Mutating a helical minibinder against an Algoriphagus copper-binding protein

The target is a four-helix bundle copper-binding protein from Algoriphagus.

Target sequence: MNTVNKITSSLIESCELCIDACVRCIDSCKGKPGMADCIKYCERCVDSCKDCIAANESSSLDRAVAMQHCVDACYNCAKECEKHEHDACIKCAEACRACIAECEMMLA

Starting binder: SKIRKVNREYWRRQREINKFFVKKKRELKRIHREKMEKAKEKGLEKEMEKLQEEFEERLLEIHEEKKKQRSEVREKYKEIRKKVRKALQ

Structure prediction before any mutation:
């Protein structure tokens, strides 16, 4: 059994789910007044999660940096999304915080 | 509001679970490093292999336990939110 691969796969899966939730949140917020910050943070979070996936799939030397950047982006995204009671925002915040939890465990 | 208070408590509980398991992993790594260094100083290659296997097994166990505890809290708070919302109707 390859424990490192299972844990890395769990992190990648969490990043993929976070990307999906953020994209859905962006689509839900388009055209609505007061949601520009939410869209901005979700877009940045998507980019960071993609970088985190790529770094972990290739076992990049920058893996730890990508994971820390992902934590920061997901945190900012979750904080913004939690201000709203819209279902897409709540689901996005949950996915972001789950992704943070995976990255922080890996970095520990 | 009652829902806002419930959500704050939910996020607090989730943060506490994350902190607990990060600390648990760090302690596991510290103990593993000490055992591995002692075995290396004595040239005990088979012991080092055994220690590495036990360490990796334990890492997977705590990772899975963390996911389970986070999931349990999430389900508990889904039910709490349902009850609070129903009471507000």
């Amino acid at each position: 059994m390859n424990t490192v691969n299972k844990i890395t796969s769990s992190l990648i899966e969490s990043c993929e789910l976070c990307i999906d939730a953020c994209v859905r949140c962006i689509d839900s917020c388009k055209g609505k007044p007061g949601m520009a910050d939410c869209i901005k943070y979700c877009e940045r979070c998507v980019d960071s999660c993609k970088d985190c996936i790529a770094a972990n799939e290739s076992s990049s030397l920058d893996r730890a940096v990508a994971m820390q950047h992902c934590v920061d982006a997901c945190y900012n995204c979750a904080k913004e999304c939690e201000k709203h009671e819209h279902d897409a925002c709540i689901k996005c915040a949950e996915a972001c915080r789950a992704c943070i939890a995976e990255c922080e465990m890996m970095l520990a | 509001s009652k829902i806002r208070k419930v959500n704050r408590e939910y996020w607090r509980r989730q943060r506490e679970i994350n902190k607990f398991f990060v600390k648990k992993k760090r302690e596991l790594k510290r103990i593993h490093r000490e055992k591995m260094e002692k075995a290396k100083e004595k040239g005990l290659e088979k012991e080092m292999e055994k220690l590495q296997e036990e360490f990796e097994e334990r890492l997977l166990e705590i990772h899975e336990e963390k996911k389970k505890q986070r999931s349990e809290v999430r389900e508990k708070y889904k039910e709490i939110r349902k009850k609070v919302r129903k009471a507000l109707q």

All structures and binding outcomes here are computer predictions, and none comes from an experiment.

Step 1 is K29L in the binder's first helix, and predicted binding is reduced. Lys29 lies against the target's C-terminal Ala108 and hydrogen-bonds to its backbone. A leucine side chain cannot make that bond, which may be why the variant has no reliable bound model. The starting binder remains the best design so far.

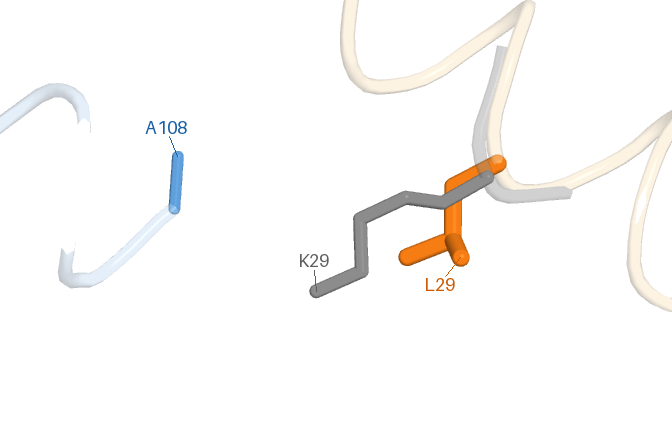
K29L overlaid on the earlier pose near Ala108, with the old side chain gray, the new one orange and target residues blue. Here and below, any dashes link polar atoms that lie close in one sampled model; the text counts only contacts that most of the models share.

Step 2 tries R26N, and computed binding goes down sharply. Binder Arg26 only grazes target Ala108, yet with asparagine the complex cannot be modelled with confidence. So faint a contact does not explain the loss. Arginine stays.

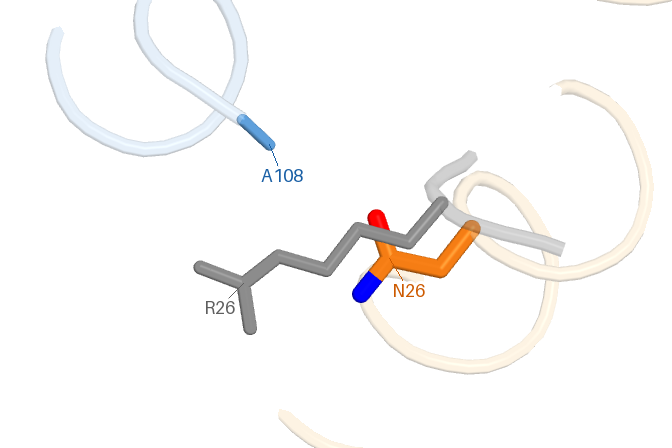
R26N overlaid on the earlier pose, beside target Ala108.

Step 3, K29F, is predicted to bind much worse. Like leucine, phenylalanine has no donor for the backbone of target Ala108, and again no dependable pose emerges. The two results suggest that this chain end prefers lysine's polar, positive tip to a hydrophobic group.

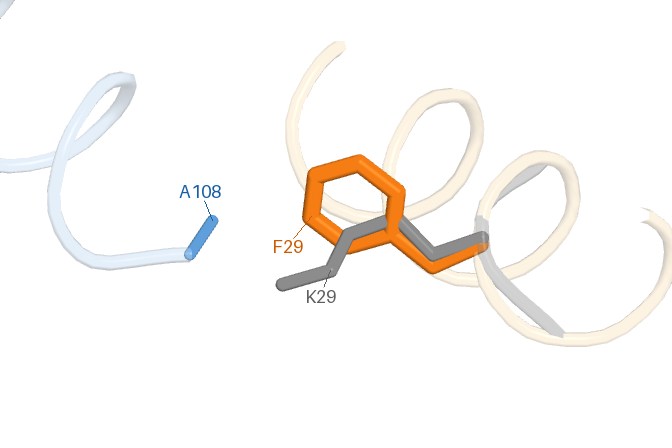
K29F placed on the earlier pose, next to target Ala108.

With K25V/H63Y in step 4, predicted binding is greatly improved. Val25 gives up the lysine's hydrogen bonds to the backbone of target Met105 and Ala108 but still rests against both residues. On the binder's second helix, Tyr63 loses the histidine's bond to target Glu102, keeps its contact with Ile7 and also reaches Met105.

Nearby, binder Leu59 now meets target Ile7, Glu56 gains a backbone hydrogen bond to Thr3, and Lys66 replaces Ile62 against Met105, while the salt bridge from binder Arg74 to target Glu94 disappears. Better coverage of the hydrophobic Ile7 and Met105 plausibly outweighs the lost polar contacts, though neither mutation can be credited alone. Both are carried forward.

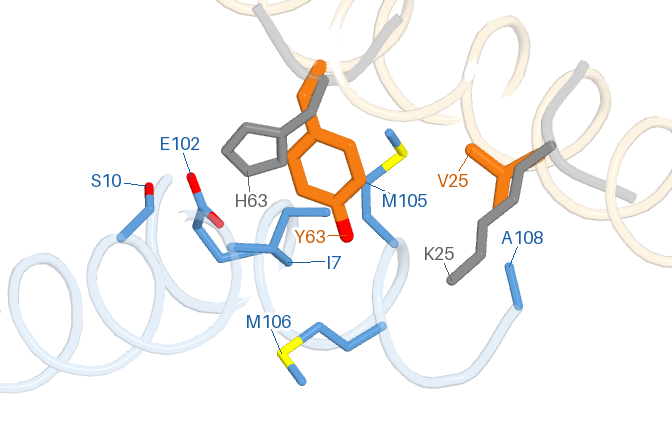
K25V/H63Y with target Ile7, Ser10, Glu102, Met105, Met106 and Ala108.

Step 5 makes E56D, and predicted binding is essentially unchanged. The shorter aspartate hardly reaches target Thr3, losing the glutamate's packing and backbone hydrogen bond there, so those contacts appear dispensable. The best design so far keeps Glu56.

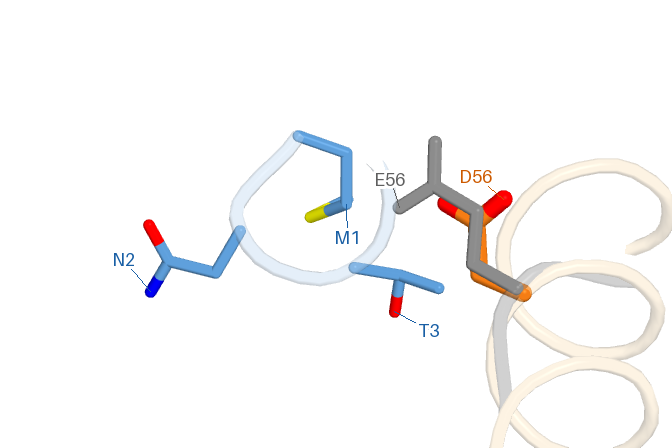
E56D beside target Met1, Asn2 and Thr3.

Step 6, E56I, is expected to give a far weaker binder. Its placement on the target is uncertain. Since aspartate lets go of target Thr3 at no predicted cost, the likelier problem is exchanging an acid for a branched hydrophobic side chain by the target's N-terminus. It is discarded.

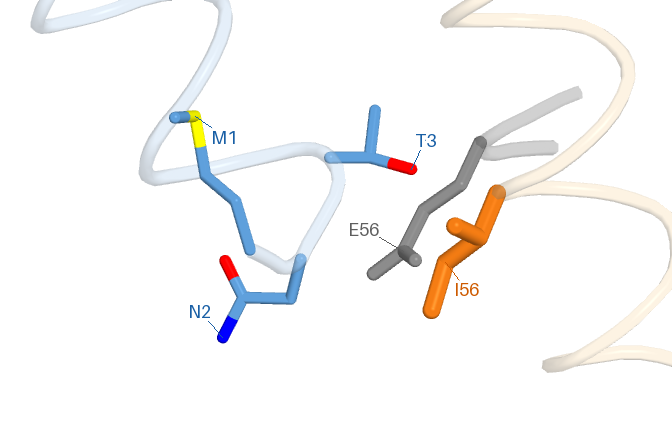
E56I near target Met1, Asn2 and Thr3.

In step 7, W11Q is predicted to be helpful. Binder Trp11 lies across target Glu82, Ala93, Glu94 and Arg97, hydrogen-bonding to Glu82. Glutamine touches only Arg97, while binder Arg4 gains a hydrogen bond to the backbone of target Lys83. This patch is mostly charged, so a flexible polar residue may suit it better than a bulky ring, despite covering less. W11Q joins the best design so far.

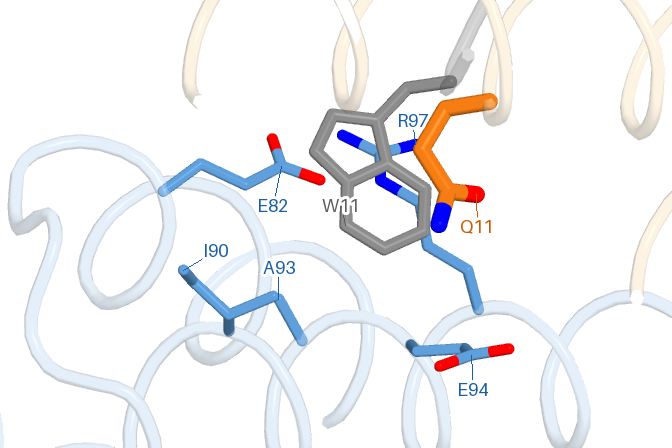
W11Q among target Glu82, Ile90, Ala93, Glu94 and Arg97.

Step 8 combines Y10H/Y63K, and computed binding drops steeply. Binder Tyr10 had hydrogen-bonded to and leaned on target Glu94, and Tyr63 had spanned Ile7 and Met105. The variant has no trustworthy pose to inspect. Putting a charge against those two hydrophobic residues is a reasonable suspect, but the mutations are not separated, and neither is kept.

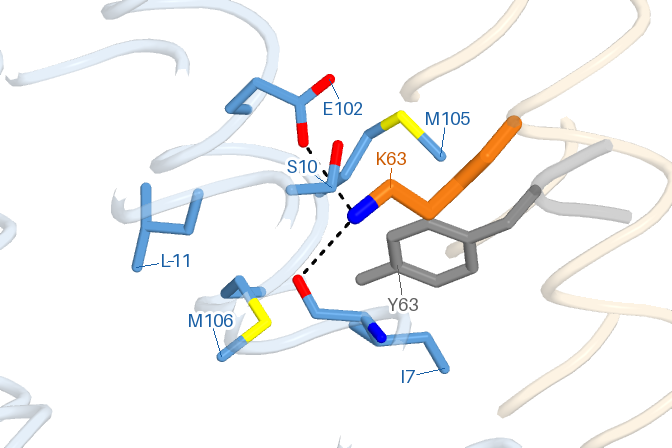
Y63K with target Ile7, Ser10, Leu11, Glu102, Met105 and Met106.

Step 9, Y10E/L60M, is predicted to be harmless but no help. Glu10 replaces the tyrosine's hydrogen bond with a negative charge close to target Glu94, while Met60 extends the leucine's contact with target Lys6 to Thr3. Binder Arg74 regains its salt bridge to Glu94, and Lys29 bonds to the backbone of target Met106. Gains may be offsetting repulsion, and the pair is not adopted.

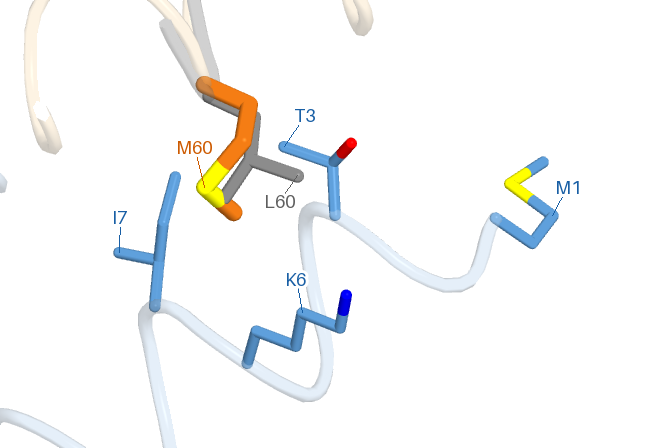
L60M alongside target Met1, Thr3, Lys6 and Ile7.

After V25A in step 10, the design is predicted to bind far worse. Valine touches both Met105 and Ala108 on the target, whereas alanine reaches only Met105. Two methyl groups are all that is removed, which suggests that filling this space matters. Val25 stays.

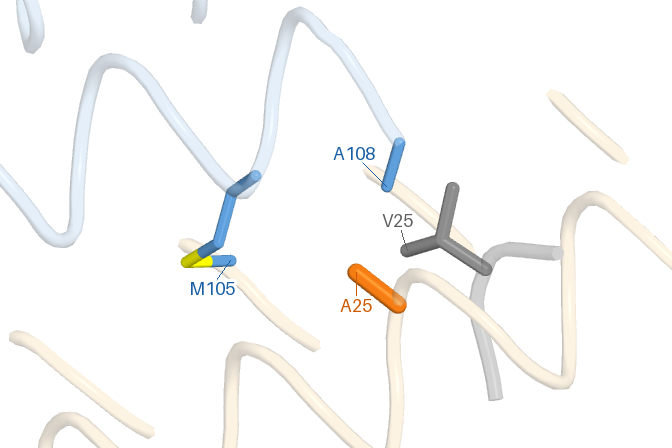
V25A facing target Met105 and Ala108.

Step 11 tests K29L/L60S, and predicted binding is strongly reduced. The pair removes the lysine that bonds to target Ala108 and the leucine lying against target Lys6, and no convincing complex results. K29L was already predicted to hurt the starting binder, so the serine's share is unclear. Both are dropped.

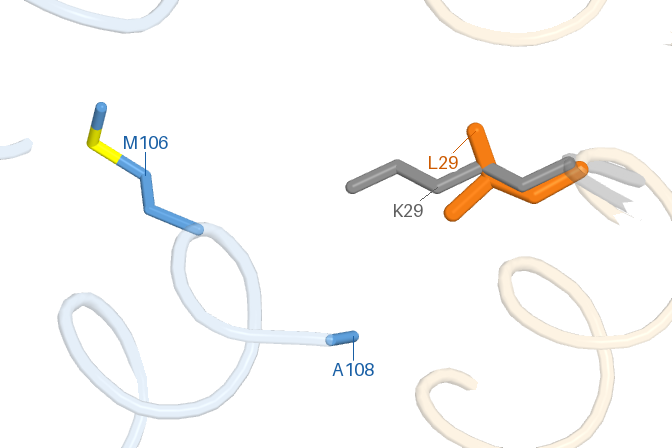
K29L superimposed on the earlier pose, near target Met106 and Ala108.

For L60F/R85M in step 12, computed binding stays about level. Phe60, like methionine earlier, touches target Thr3 as well as Lys6, and binder Lys29 again picks up the Met106 backbone. Binder position 85 has no lasting target contact with either residue. Position 60 seems to accept several large hydrophobic side chains, but the best design so far is unchanged.

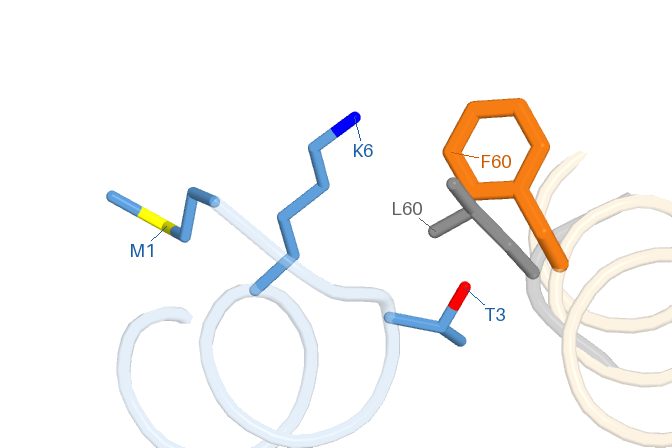
L60F by target Met1, Thr3 and Lys6.

Step 13 introduces V22E, which is predicted to be very harmful. Binder Val22 nestles against target Glu104 and Met105. Glutamate instead brings a like charge close to Glu104, and binder Asn18 loses its hydrogen bond to that residue. Repulsion and lost packing probably outweigh the new contacts of binder Lys29 with Met106 and Leu60 with Thr3. Valine is retained.

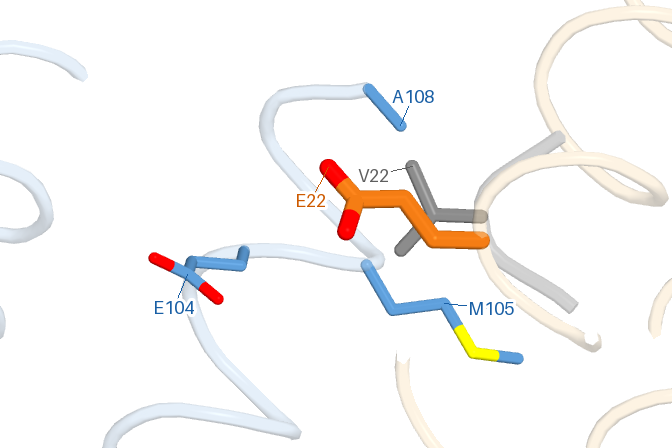
V22E with target Glu104, Met105 and Ala108.

Step 14 is F21S, and computed binding goes up. Serine still touches target Met105, as the phenylalanine did, but contacts shift along the first helix. Binder Asn7 now meets target Ile90, Arg15 meets Arg97, and Val22 meets Ala101. Binder Ser1 and Arg4 lose their hydrogen bonds to target Glu85 and Lys83, and Gln11 leaves Arg97. Removing the ring may let the helix settle differently. F21S is carried forward.

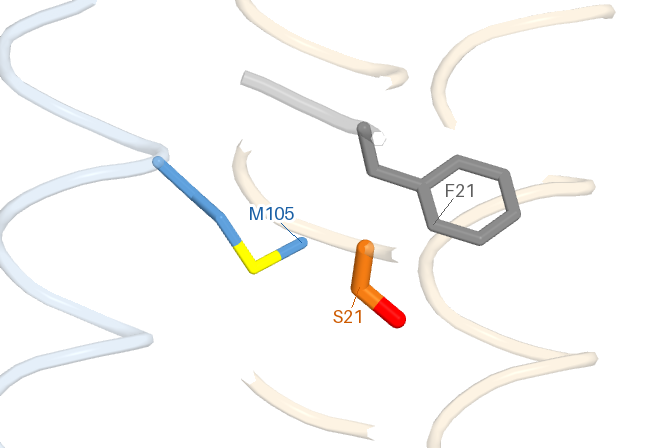
F21S next to target Met105.

Step 15, K66E, is expected to make a much weaker binder. Lys66 forms a salt bridge with target Glu102 and lies along Met105. With the charge reversed, the binder adopts a different pose, where Glu66 touches target Tyr75 and pairs with Arg97. Repulsion from Glu102 probably disfavors the earlier arrangement, so lysine stays.

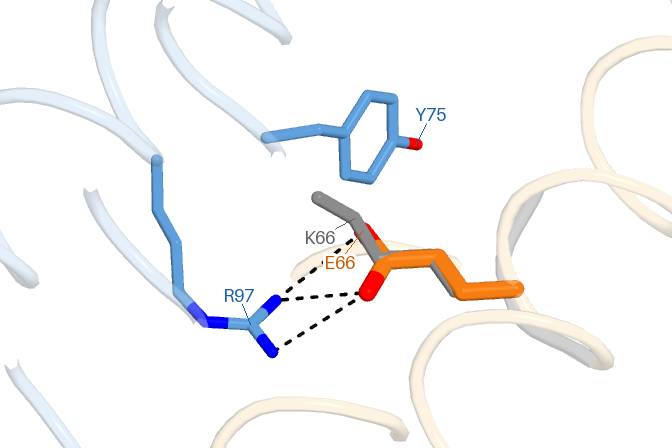
K66E with target Tyr75 and Arg97, the old binder laid onto the new pose.

With Y10F/R70V in step 16, predicted binding falls a long way. Phe10 rests on target Glu94, which the tyrosine by now only brushes, but Val70 loses the arginine's salt bridge to Glu94 and makes no stable contact. Binder Gln14 gains a bond to the Glu94 backbone, while Val22, Arg26 and Lys29 lose contacts with target Ala101, Ala108 and Met105, respectively. The missing salt bridge is a plausible cause, though it is not tested alone. Neither mutation is kept.

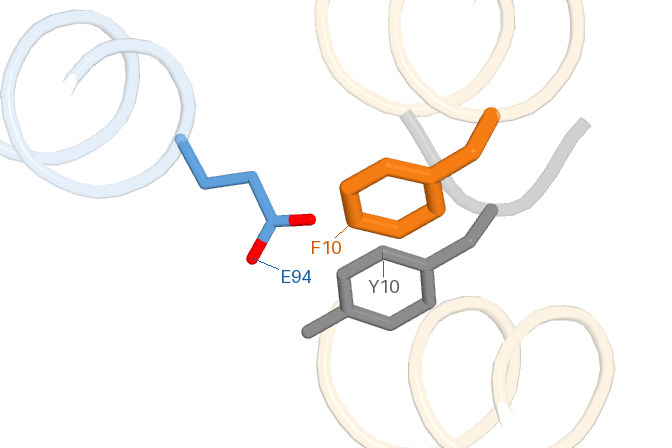
Y10F beside target Glu94.

The best design overall carries W11Q/F21S/K25V/H63Y. It is predicted to bind far better than the starting binder, with a confidently modelled interface.

Final binder: SKIRKVNREYQRRQREINKFSVKKVRELKRIHREKMEKAKEKGLEKEMEKLQEEFEERLLEIYEEKKKQRSEVREKYKEIRKKVRKALQ

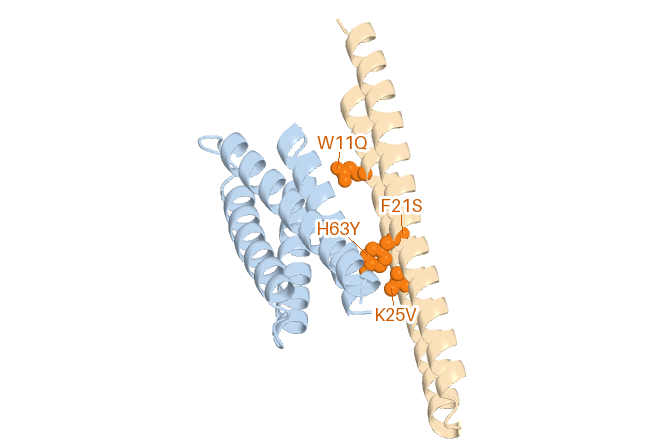
The final complex, with the target pale blue, the binder pale orange and side chains that differ from the start as orange spheres.

The predictions favor a binder that covers target Met105 and its neighbors with well-fitted hydrophobic side chains: valines at binder positions 22 and 25, and Tyr63 spanning Met105 and Ile7, with Leu59 alongside. Around that patch they favor positive residues, with Lys29 at the target's C-terminal backbone, Arg26 nearby, Lys66 paired with Glu102 and, less certainly, Arg70 with Glu94. Bulk is not always rewarded, since glutamine at 11 and serine at 21 are predicted to outperform the original aromatics. Position 56 accepts either acid, and position 60 appears to take leucine, methionine or phenylalanine.

The changes to avoid, according to the predictions, are acids at binder positions 22 or 66, which face target glutamates, hydrophobic replacements at 29 or 56, alanine at 25 and asparagine at 26.